# A nanobody against a Methanospirillum stamsii nucleotidyltransferase domain

The target is a nucleotidyltransferase domain-containing protein from Methanospirillum stamsii, or possibly one domain of it. The site combines a strand near its C-terminus, the N-terminal helix and neighboring turns.

Target sequence: MNAINSFVQEITQKYPDKINNVIIYGSVARGEDTRESDVDLLITGKLDDWRFERELINIAFDIGLENGVYLSVKYLPQDRFAKAGSFSFFRTVSEEGVFVVSK

Starting nanobody: QVQLVESGGGLVQAGGSLRLSCAASGRTSSIGAMGWFRQAPGKEREFVAAITTLGDSTYYADSVKGRFTISRDNAKNTVYLQMNSLKPEDTAVYYCAAGRNISLMRSSVEGADYWGQGTQVTVSS

Predicted starting complex, target first:
Amino acid sequence: MNAINSFVQEITQKYPDKINNVIIYGSVARGEDTRESDVDLLITGKLDDWRFERELINIAFDIGLENGVYLSVKYLPQDRFAKAGSFSFFRTVSEEGVFVVSK
Amino acid sequence: QVQLVESGGGLVQAGGSLRLSCAASGRTSSIGAMGWFRQAPGKEREFVAAITTLGDSTYYADSVKGRFTISRDNAKNTVYLQMNSLKPEDTAVYYCAAGRNISLMRSSVEGADYWGQGTQVTVSS
């Protein structure tokens, strides 16, 4: 996935030491994706700021446009992700997700 | 769907070094981490080291920290295990492994979804 590599490279360069996890989930993680599938990404990190999620979404949009794929980004502060294990969505991400960055 | 091919094993005297390689091929989008386990005769397979596929997060078993270094080649889906200061206790079959979550791989063999055939490392006195 060239788009995912480019995205991870850009966000880790722009926001050093702010990114904890980058997790692929959904159909790509399950191996059920098609050429038209979104790439679902959960990012966890140290900032607790809604503007940071918007920044990540903007970066993902630009890279996705360049690569012909839609990168669907969600962001959660790391301490809330660590506490979220009993909720259905986050349990699914933890069990089925592909953790391509894990700090 | 993923094939892992190890190389670099062999016989070496104590204090020596070896470098293992593992190349992944096939549908690698399901791999979040790659690494190494080992199995000595009469023992259970144990975790040695692993690295995430992006971000270069590394983890080591306590018994190899400071002596072994895991690294990867971003362009080739290949990981390397540099083994220095080898001891007779390091004698084992070394298996390349890959899985979706490095934390699961570190905690049990069931955390690895794909396995190589293994390569023998023998450290003589």

Numbering is sequential along each chain, without an antibody numbering scheme. All structures and effects are computed, and none has been confirmed by experiment.

Initially, binder R27 in CDR1 forms a salt bridge with target D33. In CDR2, L54 rests on target N5, V8 and V100, while S57 and Y59 hydrogen-bond to the backbone of target S102. In CDR3, R100 and N101 meet the stretch from target E96 to F99. Each mutant changes the nanobody and is compared with the parent, the best design so far.

## The loops along the target strand

Q: What follows from G to F at position 32 with S to M at position 57?

A: Predicted affinity falls sharply, and no reliable pose emerges. Binder G32 grazes target V98 to V100, where a ring may not fit, and methionine lacks the hydroxyl S57 offers to target S102. Either mutation could be responsible.

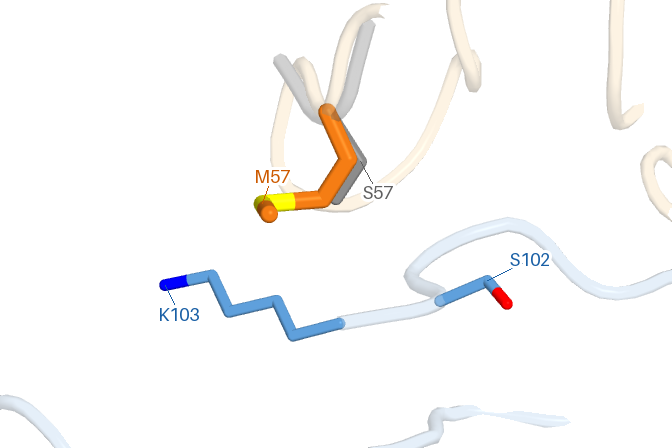
S to M at position 57, overlaid on the parent's pose near target S102 and K103, with the old side chain gray, the new one orange and target residues blue. Dashes in these pictures mark polar contacts in a single prediction; some don't hold up in repeat predictions, and the text doesn't count them.

Q: How does S to V at position 57 fare with N to R at position 101?

A: The pair is computed to be very unfavorable, leaving the pose uncertain. Valine has no side-chain hydrogen bond for target S102, and arginine brings length and charge where N101 lies against target F99. Their effects cannot be separated.

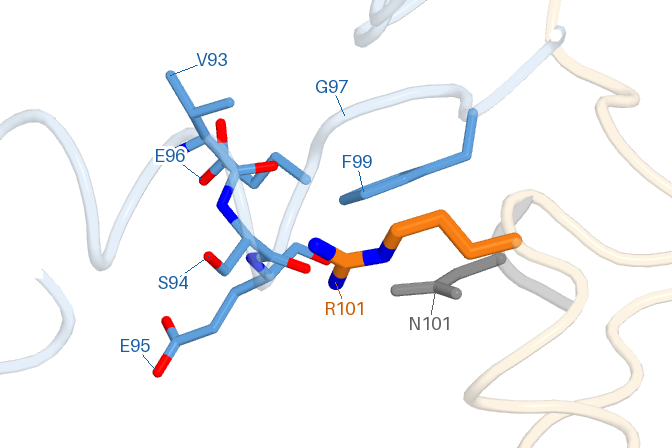
N to R at position 101, overlaid on the parent's pose near target V93 to G97 and F99.

Q: What does G to M at position 32 do alone?

A: Predicted affinity falls steeply, with no dependable pose. Glycine's light contact with target V98 to V100 may reflect a tight space, or the loop may need its flexibility.

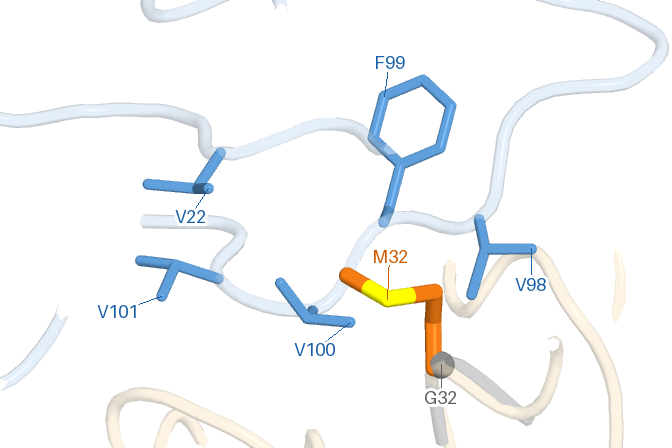
G to M at position 32, overlaid on the parent's pose near target V98 to V101.

## The N-terminal helix and the end of the strand

Q: What about L to M at position 54 with L to R at position 104?

A: Predicted affinity rises, and this mutant becomes the parent. Flexible M54 keeps leucine's packing and its backbone bond to target V100, and also reaches target I4. Where L104 has no stable contact, R104 bonds to the backbone of target S94 and leans on E95. Either gain could account for the result.

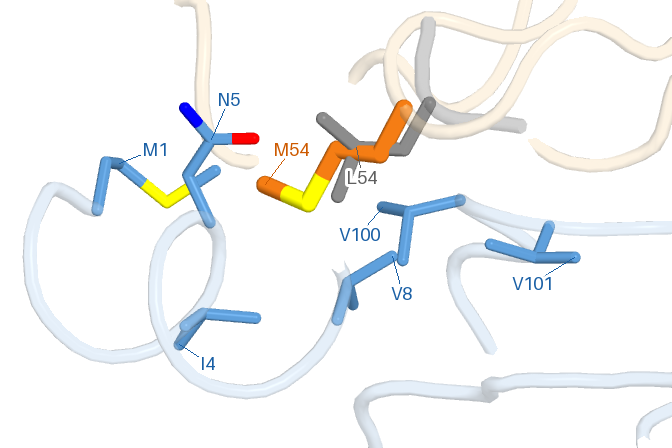
L to M at position 54, beside target I4, N5, V8 and V100.

Q: What is the effect of S to D at position 57?

A: The mutation is computed to be favorable and is carried forward. Aspartate preserves the bond to the backbone of target S102, packs against that residue and adds a salt bridge to target K103, plausibly the main benefit. Binder M54 and G55 also gain hydrogen bonds, to target Q9 and V100 respectively.

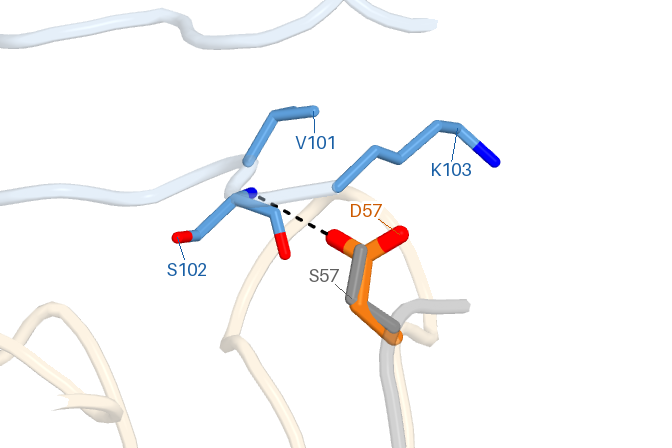
S to D at position 57, beside target S102 and K103.

Q: What comes of M to I at position 54 with D to R at position 57?

A: Predicted affinity falls a long way, and the pose is unreliable. Arginine replaces the acidic partner of target K103 with a like charge, while branched isoleucine may fit the helix less well than methionine. Neither is tested alone.

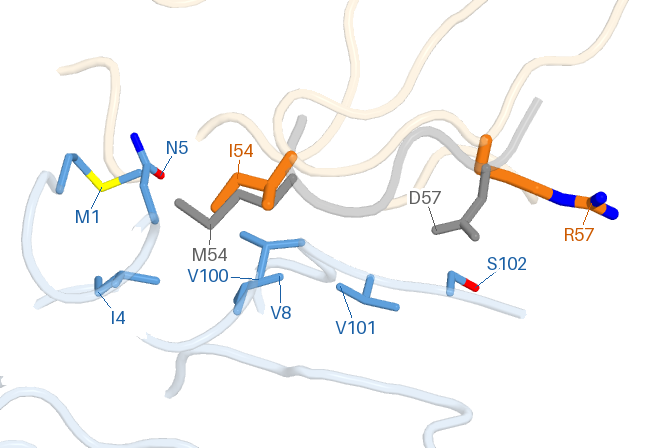
M to I at position 54 and D to R at position 57, near target I4, N5, V8 and V100 to S102.

Q: How does G to Y at position 55 turn out?

A: It is computed to be strongly unfavorable, with no trustworthy pose. Binder G55 bonds backbone to backbone with target V100, a close approach that a bulky ring probably disrupts.

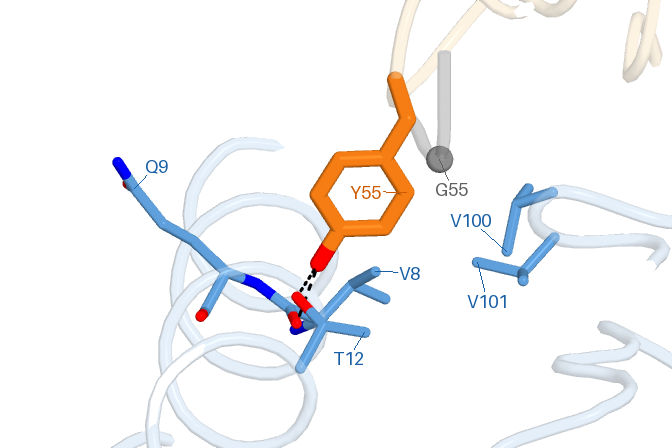
G to Y at position 55, near target V8, Q9, T12 and V100.

Q: What happens with S to L at position 29?

A: Predicted affinity rises, giving a new parent. Serine only brushes target M1, V28 and V98, whereas leucine settles against M1, likely a better match for that nonpolar side chain. Binder R27 trades contact with target G31 for a bond to the backbone of target V28.

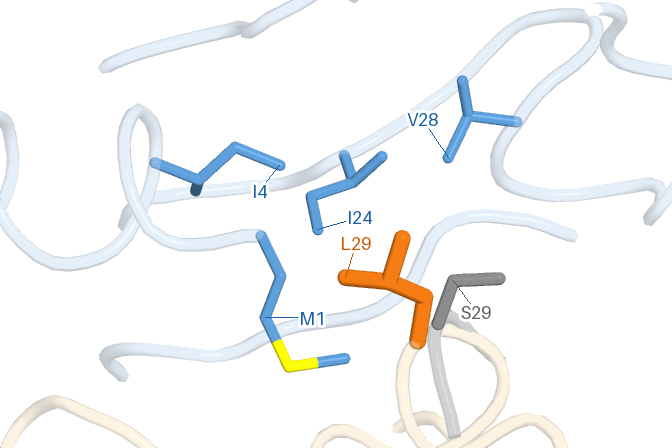
S to L at position 29, near target M1, I4, I24 and V28.

## CDR2 around target V100 to K103

Q: And D to L at position 57?

A: Predicted affinity falls heavily. Leucine still touches target S102 but loses both the hydrogen bond and the K103 salt bridge. Binder D56 now touches target K103, yet M54 loses its contacts with target I4, N5 and Q9, suggesting that the loop shifts.

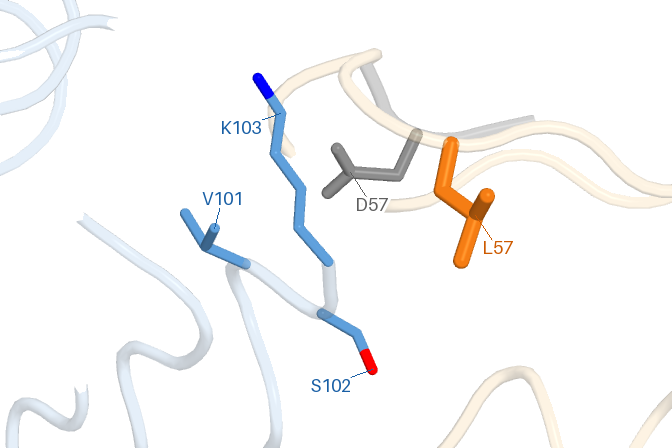
D to L at position 57, beside target V101 to K103.

Q: What does T to H at position 52 bring?

A: The mutation is computed to be highly unfavorable. Threonine skims the strand, while histidine presses on target V100 to S102 and hydrogen-bonds to S102. However, binder D57 loses its hold on target S102 and K103, so the ring seems to displace a more valuable partner.

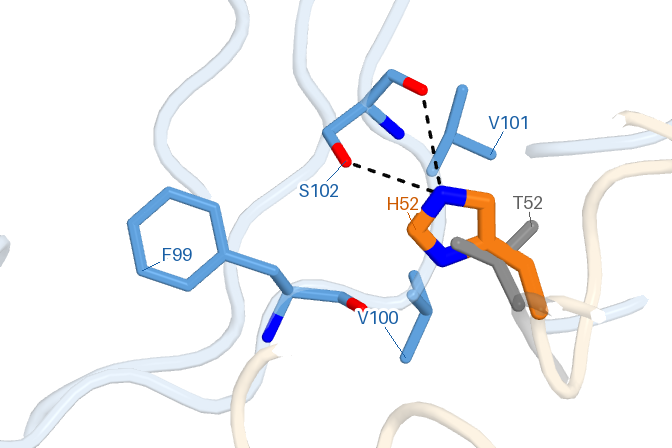
T to H at position 52, beside target F99 to S102.

Q: What results from T to W at position 53 with D to T at position 57?

A: Predicted affinity falls. T53 hardly meets target V100, whereas W53 packs against target M1 and V100 and bonds to N5. T57 keeps the bond to target S102 but gives up the salt bridge, and binder M54 and G55 each lose a hydrogen bond. The losses appear to outweigh the new packing, though neither mutation is isolated.

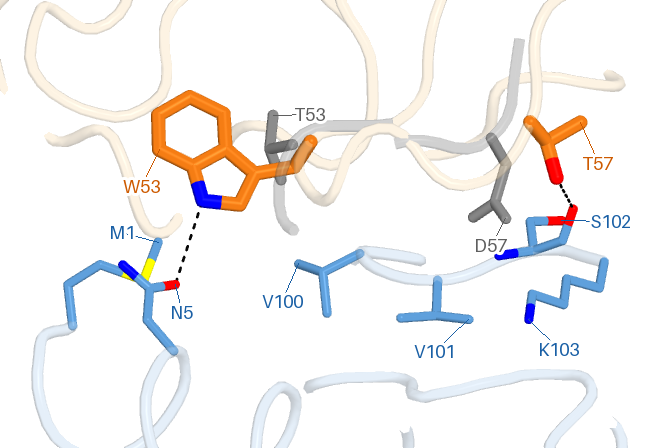
T to W at position 53 and D to T at position 57, near target M1, N5 and V100 to K103.

Q: How does Y to Q at position 59 compare?

A: Predicted affinity falls markedly. Tyrosine bonds to the backbone of target S102, while glutamine, perhaps too short, makes no lasting contact. Binder M54, G55 and D57 each lose a hydrogen bond too, suggesting that Y59 steadies the loop.

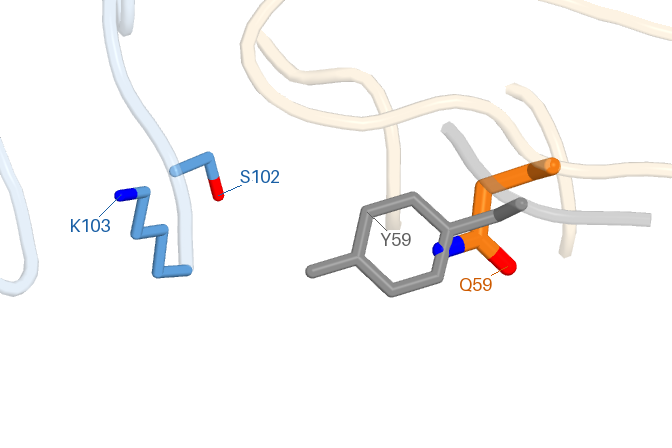
Y to Q at position 59, near target S102 and K103.

## Polar contacts across the three loops

Q: What follows from R to D at position 27 with R to I at position 100?

A: Together they are computed to be very unfavorable, and no clear pose remains. D27 would repel target D33, the salt-bridge partner of R27. Isoleucine lacks the polar tip of R100, which bonds to the backbones of target A29 and E96. Either loss may matter.

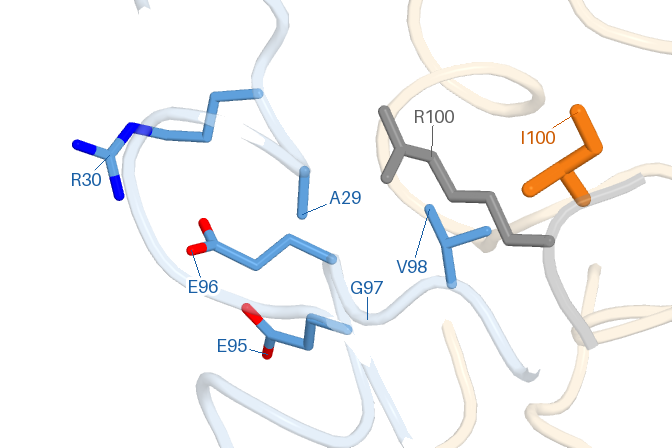
R to I at position 100, near target A29, R30 and E95 to V98.

Q: What does Y to A at position 59 do?

A: Predicted affinity falls sharply, without a reliable pose. Alanine removes both ring and hydroxyl, so, as with glutamine, losing the link to target S102 is a likely cause.

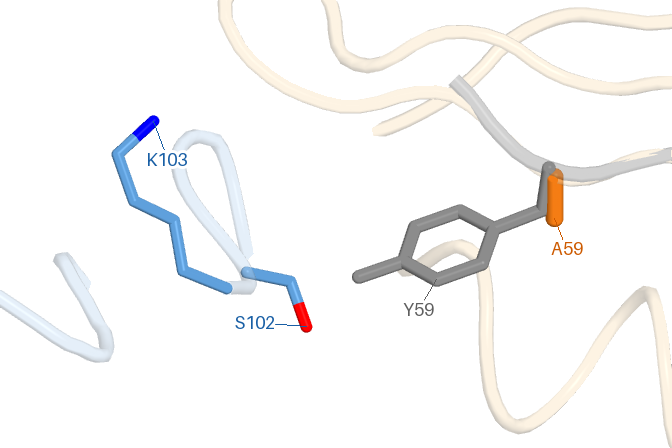
Y to A at position 59, overlaid on the parent's pose near target S102 and K103.

Q: What about L to V at position 29 with R to Y at position 100?

A: This mutant is computed to be strongly unfavorable, and its pose is unresolved. Valine may fall short of target M1, and tyrosine probably cannot reproduce arginine's bonds to target A29 and E96. The two effects remain entangled.

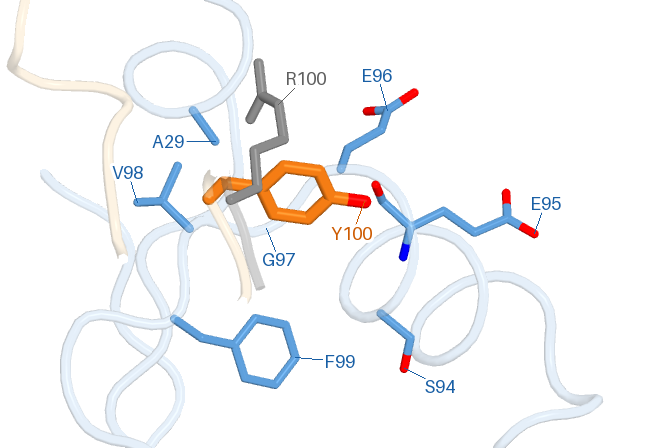
R to Y at position 100, overlaid on the parent's pose near target A29 and S94 to F99.

Q: How does D to I at position 57 fare?

A: Predicted affinity falls far below the parent's. Isoleucine touches target K103 but cannot pair with its charge or bond to S102. Binder M54, G55 and Y59 also lose hydrogen bonds. As with leucine, packing seems a poor substitute for polar contacts here.

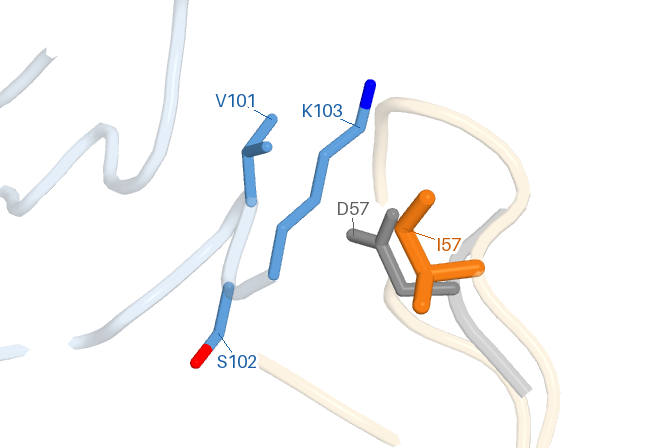
D to I at position 57, beside target V101 to K103.

## The whole interface

The best design carries S to L at position 29, L to M at position 54, S to D at position 57 and L to R at position 104. Its predicted affinity is far above the start's, and its modelled interface is confident, although R104 no longer shows a steady contact.

Final nanobody: QVQLVESGGGLVQAGGSLRLSCAASGRTLSIGAMGWFRQAPGKEREFVAAITTMGDDTYYADSVKGRFTISRDNAKNTVYLQMNSLKPEDTAVYYCAAGRNISRMRSSVEGADYWGQGTQVTVSS

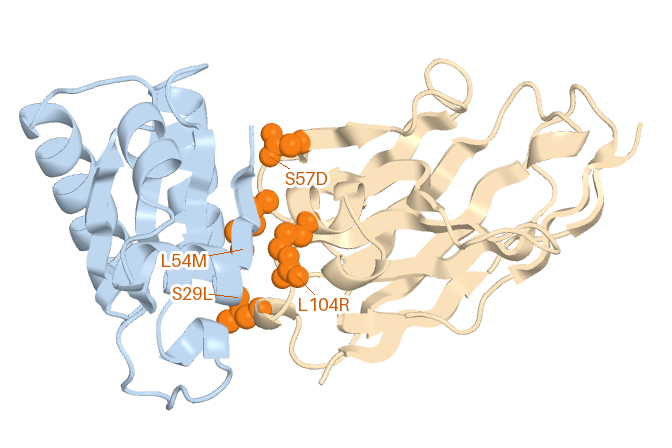
The final complex, with the target pale blue, the binder pale orange and side chains that differ from the start as orange spheres.

The predictions favor a binder that follows the target strand closely. Backbone bonds join binder M54 and G55 to target V100, and binder R100 to target F99, on which N101 also rests. At the strand's end, they favor aspartate at position 57 for target S102 and K103, and tyrosine at position 59 for the S102 backbone.

Nonpolar side chains suit the target's N-terminal region: leucine at position 29 and, with less direct evidence, methionine at position 54. Arginines at positions 27 and 100 supply polar contacts and seem worth keeping, though each is changed only alongside another mutation.

The predictions argue against added bulk at positions 32, 52 and 55, hydrophobic residues at position 57, shorter side chains at position 59, and new contacts that cost CDR2 its existing hydrogen bonds.